Designing a minibinder against a Bradyrhizobium HicB antitoxin

A surface that mixes exposed hydrophobic side chains with carboxylates poses a chemical problem: covering the former releases water favorably, while burying the latter is costly unless they find polar partners. Our target, a type II toxin-antitoxin system HicB family antitoxin from Bradyrhizobium, presents such a site to the beta strands of an 84-residue minibinder. All structures and outcomes here are computed, and none comes from measurement.

Target sequence: MRYQVLIDDNFHYQDESERVKHGVFATPEEAVAACRSIVDEYLTDAFKPGMTADALFESYTLFGEDPFIVPDGPGDATIKFSAWDYARQRCAEIPAV

Starting binder: SSKELKKLIKKAKKEIKKINAEPKLKVRFTGDKYTVDVLAREDRKGRKKKKINVRRNVNGKKEYLGSVINPTDKEIDELLKKLQ

Modelled complex:
């Protein structure tokens, strides 16, 4: 089975015109890890000391990337992953460190 | 109110004409009922994009209403009409 990761652009919120193909992965775990890496890269680059979790998350919702996983075939299971949910969780963790 | 949104949009119209070549920018205009952001970003290919983003202020949260990207004055006016 194959799992495709696509990326929407939060700057183009609710607009698929800038959607790009990121990659195809053999396992759901690899696909999820790729999505997490995309979100983490934005958050670590955007974070400045003194930012609150809410400020960092708002930055992500305005300028970040929204990766998601599409099954490669009609019988494949849907993978539950939300980039915005993951980003919110990470935004609570990053300033605490 | 519709009057507040018109005032915020007028400010955003002026602001979006001033911003150029910014790697990442947010200019926020906030009223009691609405928040209007003027956003600018340069993507990885060097393409410059600007946006007016409109949200409603509801119980300490901001609810998305609509936006326009690289807008003309006409498209900004159409957004305002749509949201009234």
């Amino acid at each position: 089975m194959r799992y495709q990761v696509l990326i929407d652009d939060n700057f183009h919120y609710q607009d698929e015109s800038e959607r790009v193909k990121h990659g195809v992965f053999a396992t759901p775990e690899e696909a999820v890890a790729a999505c997490r890496s995309i979100v983490d890269e934005y958050l670590t680059d955007a974070f400045k000391p003194g930012m609150t979790a809410d400020a960092l998350f708002e930055s992500y919702t305005l300028f970040g990337e929204d990766p998601f996983i599409v099954p490669d075939g009609p019988g494949d299971a849907t993978i539950k992953f939300s980039a915005w949910d993951y980003a919110r969780q990470r935004c609570a963790e990053i300033p605490a460190v | 109110s519709s009057k507040e949104l018109k005032k915020l949009i007028k400010k955003a119209k002026k602001e979006i004409k001033k911003i150029n070549a910014e790697p990442k920018l947010k200019v926020r205009f906030t009223g009691d009922k609405y928040t209007v952001d003027v956003l600018a970003r340069e993507d990885r290919k060097g393409r410059k994009k600007k946006k007016i983003n409109v949200r409603r202020n509801v119980n300490g949260k901001k609810e998305y209403l609509g936006s326009v990207i690289n807008p003309t004055d006409k498209e900004i006016d159409e957004l305002l009409k749509k949201l009234q």

The target's Phe11, His12 and Tyr13 lie in a loop, and its Leu62 and Phe63 in a helix. Its acidic residues at the site include Asp9, Glu18, Glu58 and Glu65. Each variant is compared with the parent sequence, meaning the best binder so far.

1. K51W puts tryptophan in the binder's third strand, where Lys51 lies against target Phe11 and hydrogen bonds to its backbone. Predicted affinity decreases sharply. No reliable pose emerges, and the bulky indole probably cannot reproduce the hydrogen bond in the space available.

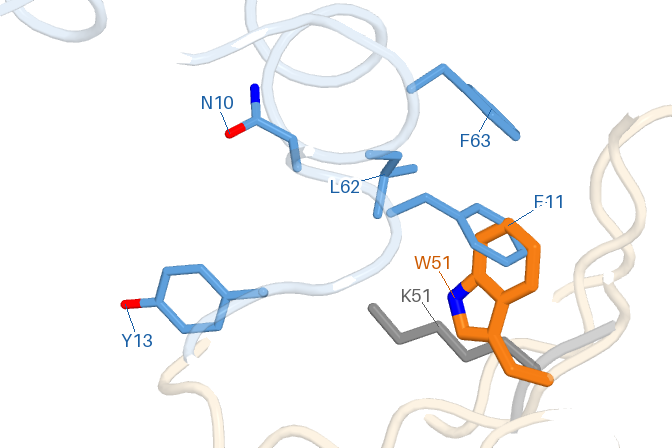
K51W laid onto the parent's pose near target Phe11, Tyr13, Leu62 and Phe63, with the old side chain gray, the new one orange and target residues blue. Throughout, dashed lines are the polar contacts of just the one model drawn; the text counts only contacts that most of the models share.

2. R44Y replaces a binder loop arginine that forms a salt bridge with target Glu65. The variant is predicted to bind worse. Its placement is uncertain, plausibly because neutral tyrosine cannot supply the charge pairing.

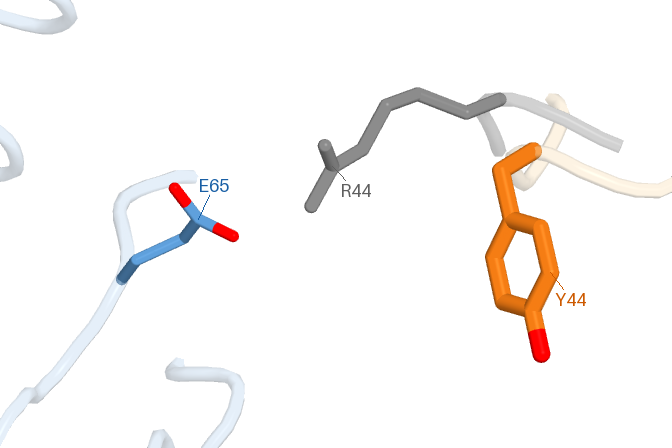
R44Y beside target Glu65.

3. A40L enlarges a second-strand alanine that only grazes target Phe11 and Phe63. The predicted effect is negative. There is no dependable pose to inspect, but leucine may crowd the neighboring side chains.

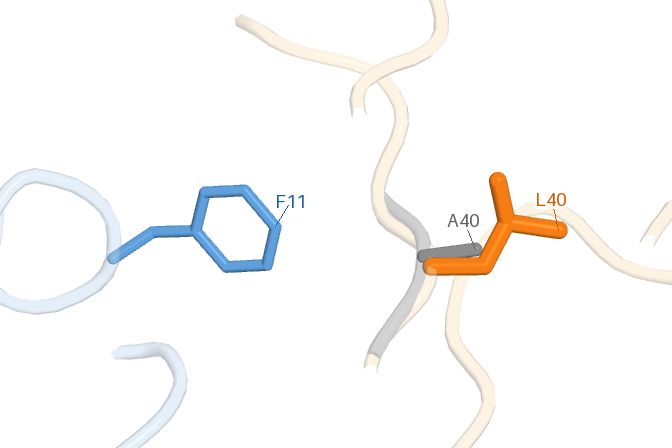
A40L beside target Phe11.

4. R44Q offers target Glu65 a glutamine in place of its arginine partner. The modelled interface deteriorates, leaving the pose in doubt. Since an aromatic ring and a flexible amide both fall short, positive charge seems to matter here.

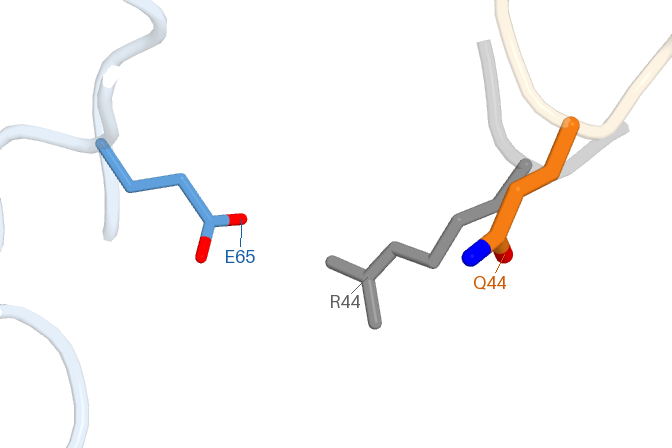
R44Q beside target Glu65.

5. R41K+R47L changes two binder arginines. Arg41, in the second strand, pairs with target Asp9 and rests on Phe11 and Phe63; Arg47, in the third, pairs with target Glu18. Predicted affinity decreases greatly, and the complex is poorly defined. Losing both guanidinium groups may disrupt these pairings, though the cost cannot be assigned to either mutation.

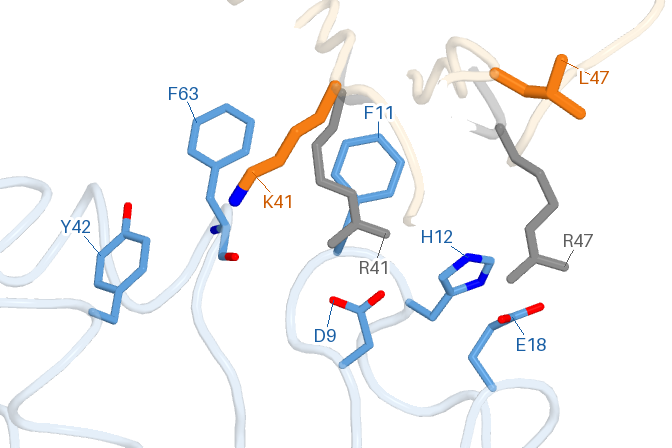
R41K+R47L laid onto the parent's pose near target Asp9, Phe11, Glu18 and Phe63.

6. R28E+K49H alters the binder's first-strand Arg28, which pairs with target Glu58, and its third-strand Lys49, which contacts target Phe11, hydrogen bonds to His12 and pairs with Glu18. This combination is predicted to bind worse, with no trustworthy pose. Repulsion from target Glu58 is one possible cause, and histidine's shorter reach is another.

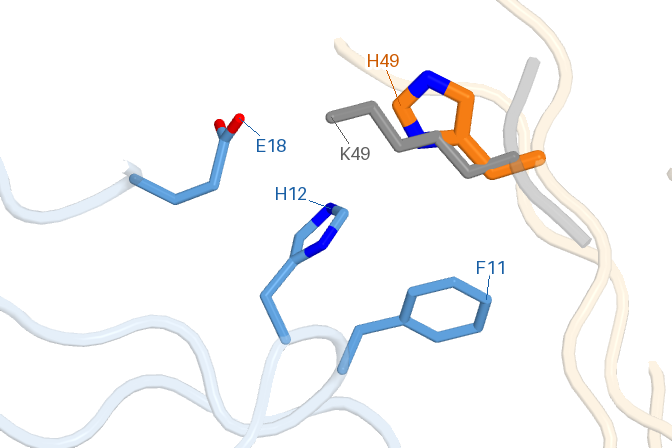
K49H near target Phe11, His12 and Glu18.

7. R41K+K49T changes two binder residues that touch target Phe11 and form salt bridges with Asp9 and Glu18, respectively. The predicted effect is negative, and the new contacts cannot be read with confidence. Lysine keeps the charge at position 41, whereas threonine may be too short to reach the target loop, but neither is tested alone.

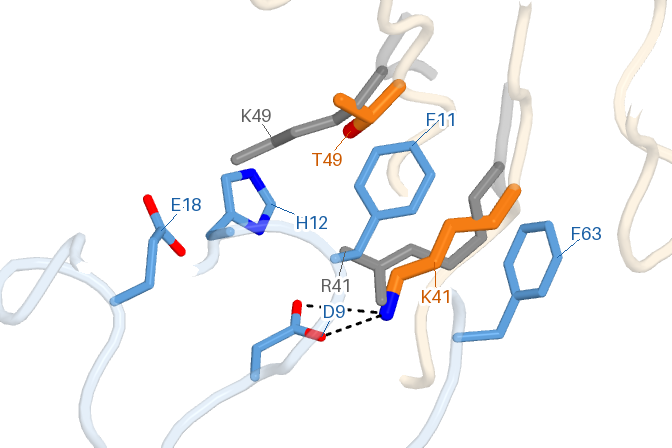
R41K+K49T near target Asp9, Phe11, His12, Glu18 and Phe63.

8. R47K exchanges the arginine paired with target Glu18 for another cation. Predicted affinity is essentially unchanged, and the parent sequence stays. Binder Lys47 makes no persistent target contact, which suggests that this salt bridge contributes little.

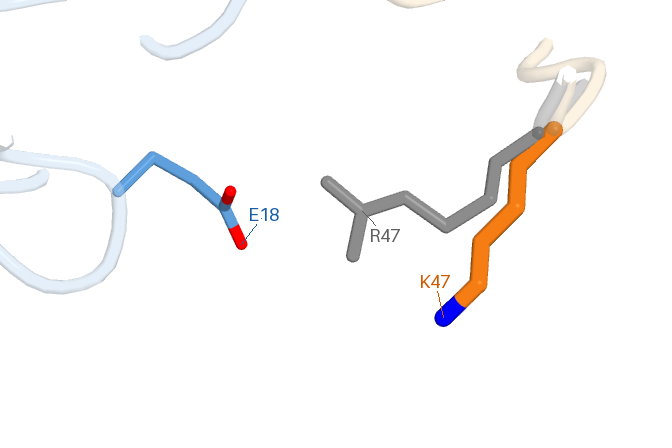
R47K beside target Glu18.

9. R28E+R41P reverses the charge facing target Glu58 and substitutes proline for the arginine touching target Asp9, Phe11 and Phe63. The modelled interface deteriorates severely, with no credible pose. Both salt bridges are presumably lost, and proline, which lacks a backbone NH, may also distort the strand.

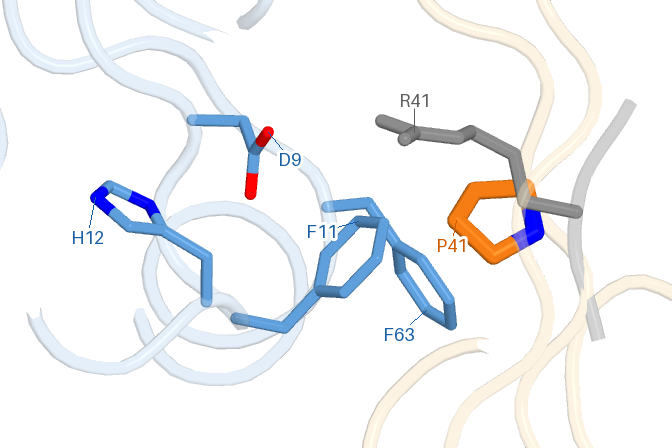
R41P near target Asp9, Phe11, His12 and Phe63.

10. Y64S removes a fourth-strand aromatic ring that lies against target Tyr13. The variant is predicted to bind far worse and cannot be placed reliably. Serine retains a hydroxyl but offers little surface, so the ring's packing is probably what matters.

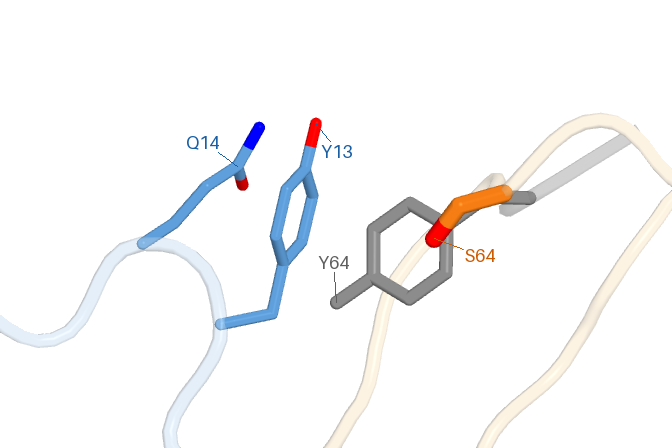
Y64S beside target Tyr13 and Gln14.

11. K24R changes a first-strand lysine that rests on target Phe63. Predicted affinity increases, and the mutation enters the parent sequence. Binder Arg24 keeps that contact, reaches target Tyr42 and Ala46, and forms a salt bridge with Asp45. Its longer side chain and flat guanidinium appear to suit this helical surface.

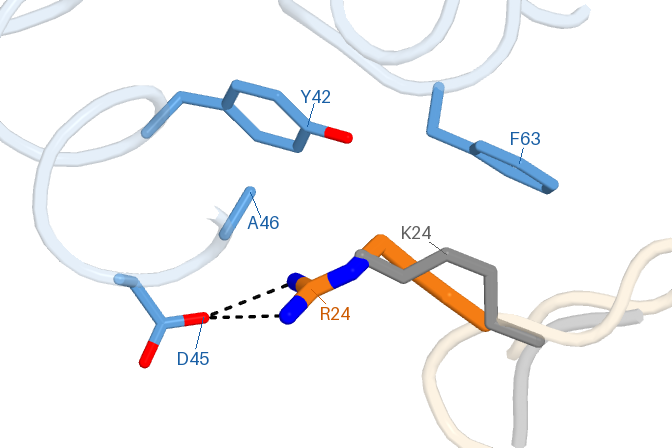
K24R near target Tyr42, Asp45, Ala46 and Phe63.

12. R41L puts a hydrophobic residue where arginine pairs with target Asp9 and covers Phe11 and Phe63. The predicted effect is negative. Leucine still touches both rings, and binder Ile69 gains contact with target Phe11, but the salt bridge disappears, as does the hydrogen bond from binder Lys49 to target His12. Packing alone seems insufficient here.

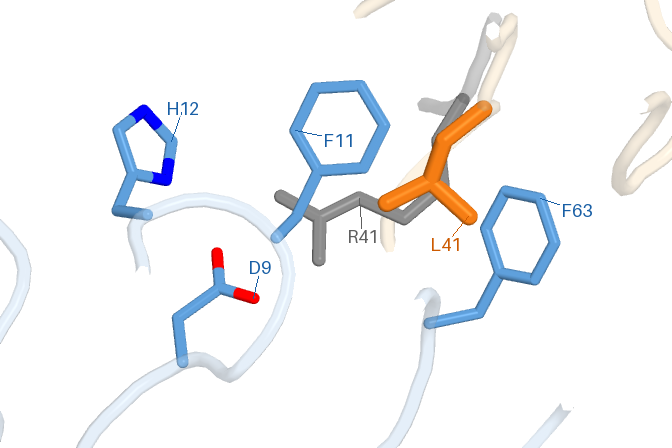
R41L near target Asp9, Phe11, His12 and Phe63.

13. L39F enlarges the second-strand leucine nestled among target Phe11, Leu62 and Phe63. A large decrease in predicted affinity follows, with no well-defined complex. This hydrophobic cluster probably selects for shape and cannot accommodate the rigid ring.

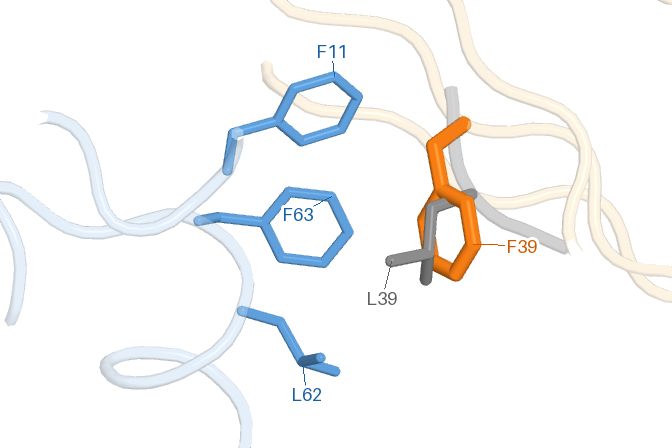
L39F among target Phe11, Leu62 and Phe63.

14. R24Q+R41K replaces the arginines paired with target Asp45 and Asp9, both of which also touch Phe63. The predicted effect is about neutral, so the parent sequence is retained. Binder Gln24 loses its salt bridge but hydrogen bonds to target Tyr42 and still touches Phe63. Binder Lys41 preserves arginine's contacts and adds a hydrogen bond to the target's Phe63 backbone. Each mutation may be tolerated, or their effects may cancel.

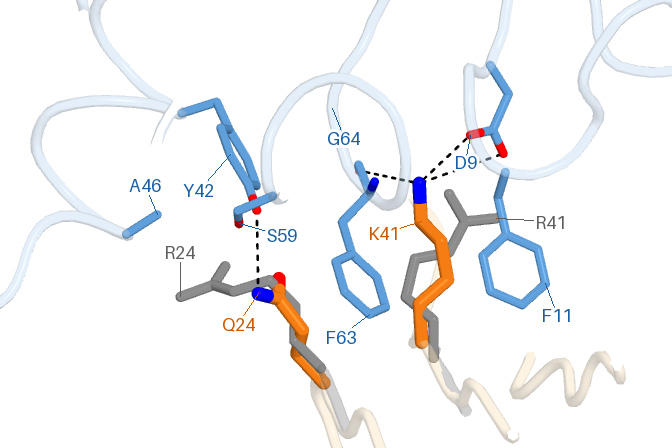
R24Q+R41K near target Asp9, Phe11, Tyr42 and Phe63.

15. A40T+K51N changes the alanine that brushes target Phe63 and the lysine bonded to the target's Phe11 backbone. The modelled interface deteriorates. Binder Thr40 remains peripheral, and Asn51 keeps lysine's contacts. Elsewhere, binder Ile69 gains contact with target Phe11, while binder Arg55 loses its salt bridge to target Glu58. These contacts do not clearly explain the result.

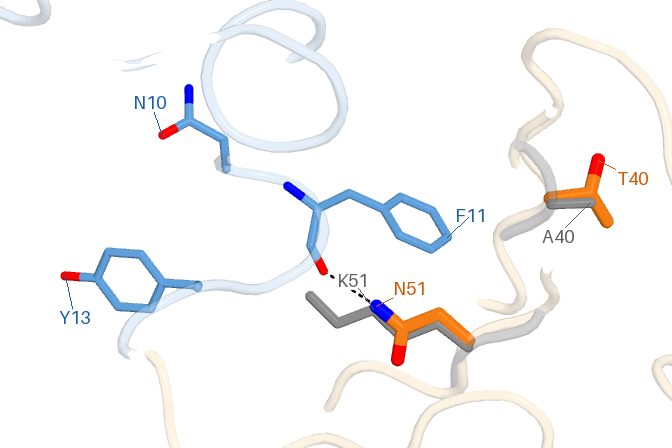
A40T+K51N near target Asn10, Phe11 and Tyr13.

16. K49E reverses the charge of the lysine that contacts target Phe11 and His12 and pairs with Glu18. The variant is predicted to bind better and becomes the parent sequence. Binder Glu49 gives up the salt bridge but keeps the packing and the hydrogen bond to target His12. The contacts alone do not explain the gain; glutamate may relieve repulsion among the binder's many nearby cations.

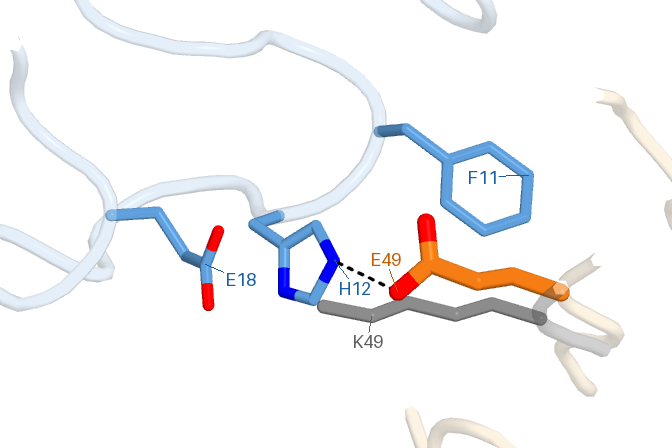
K49E near target Phe11, His12 and Glu18.

17. K26I+D37Y replaces a first-strand lysine paired with target Glu58 and a second-strand aspartate with no lasting target contact. The modelled interface improves, and both mutations are carried forward. Binder Ile26 covers target Leu62 and Phe63, while binder Tyr37 lies against target Leu62 and Glu58 and hydrogen bonds to the latter. Binder Arg55 trades its salt bridge for a hydrogen bond to target Thr61 and contact with Leu62, and binder Glu49 loses its packing against target His12. Fuller burial of the helix likely helps, though neither mutation can be credited separately.

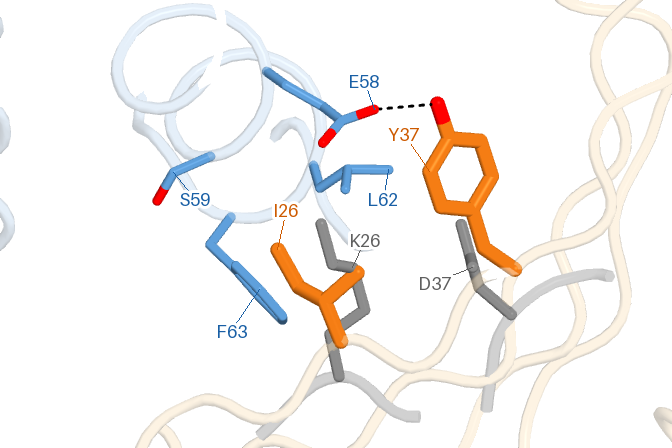
K26I+D37Y near target Glu58, Ser59, Leu62 and Phe63.

18. K62H+I69T alters the binder's fourth strand, where Lys62 now pairs with target Glu58 and Ile69 rests on target Phe11 and His12. Predicted affinity decreases. Binder His62 scarcely reaches its former partner and Thr69 makes no stable contact, although binder Arg41 gains a hydrogen bond to target His12. Lost charge pairing, lost hydrophobic contact or both could be responsible.

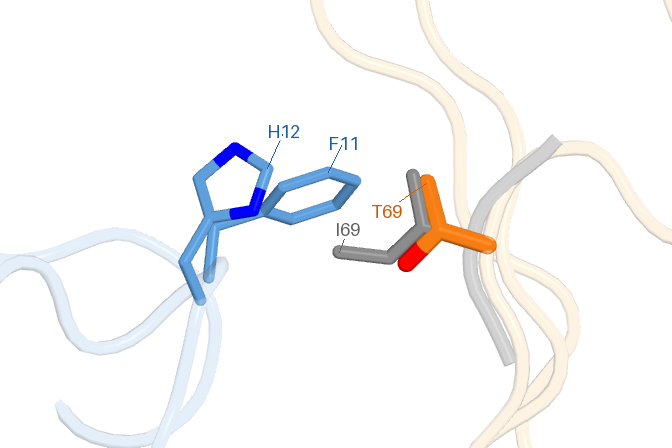
I69T beside target Phe11 and His12.

The best design overall is variant 17, which carries K24R+K26I+D37Y+K49E. It is predicted to bind far better than the starting binder, and its interface is modelled with confidence.

Final binder: SSKELKKLIKKAKKEIKKINAEPRLIVRFTGDKYTVYVLAREDRKGRKEKKINVRRNVNGKKEYLGSVINPTDKEIDELLKKLQ

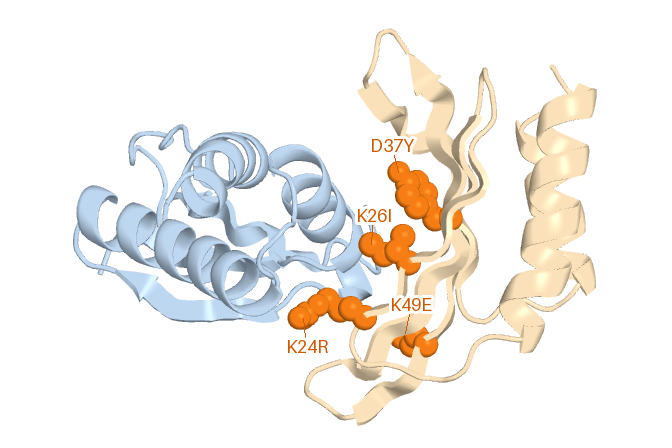
The final complex, with the target pale blue, the binder pale orange and side chains that differ from the start as orange spheres.

For this target, the predictions favor a closely fitted hydrophobic center. Binder Leu39 sits among target Phe11, Leu62 and Phe63, and the binder's Ile26 and Tyr37 together extend coverage of the helix. The target loop favors an aromatic residue at binder position 64, lysine at 51 and possibly a hydrophobic residue at 69.

Around this center, the predictions favor long cations at binder positions 41 and 44, facing target Asp9 and Glu65, and arginine over lysine at 24. Salt bridges to target Glu18 appear dispensable, and binder position 49 does better with a glutamate that hydrogen bonds to target His12. The changes to avoid are added bulk at binder positions 39, 40 and 51, loss of charge at 41 or 44, and removal of the ring at 64.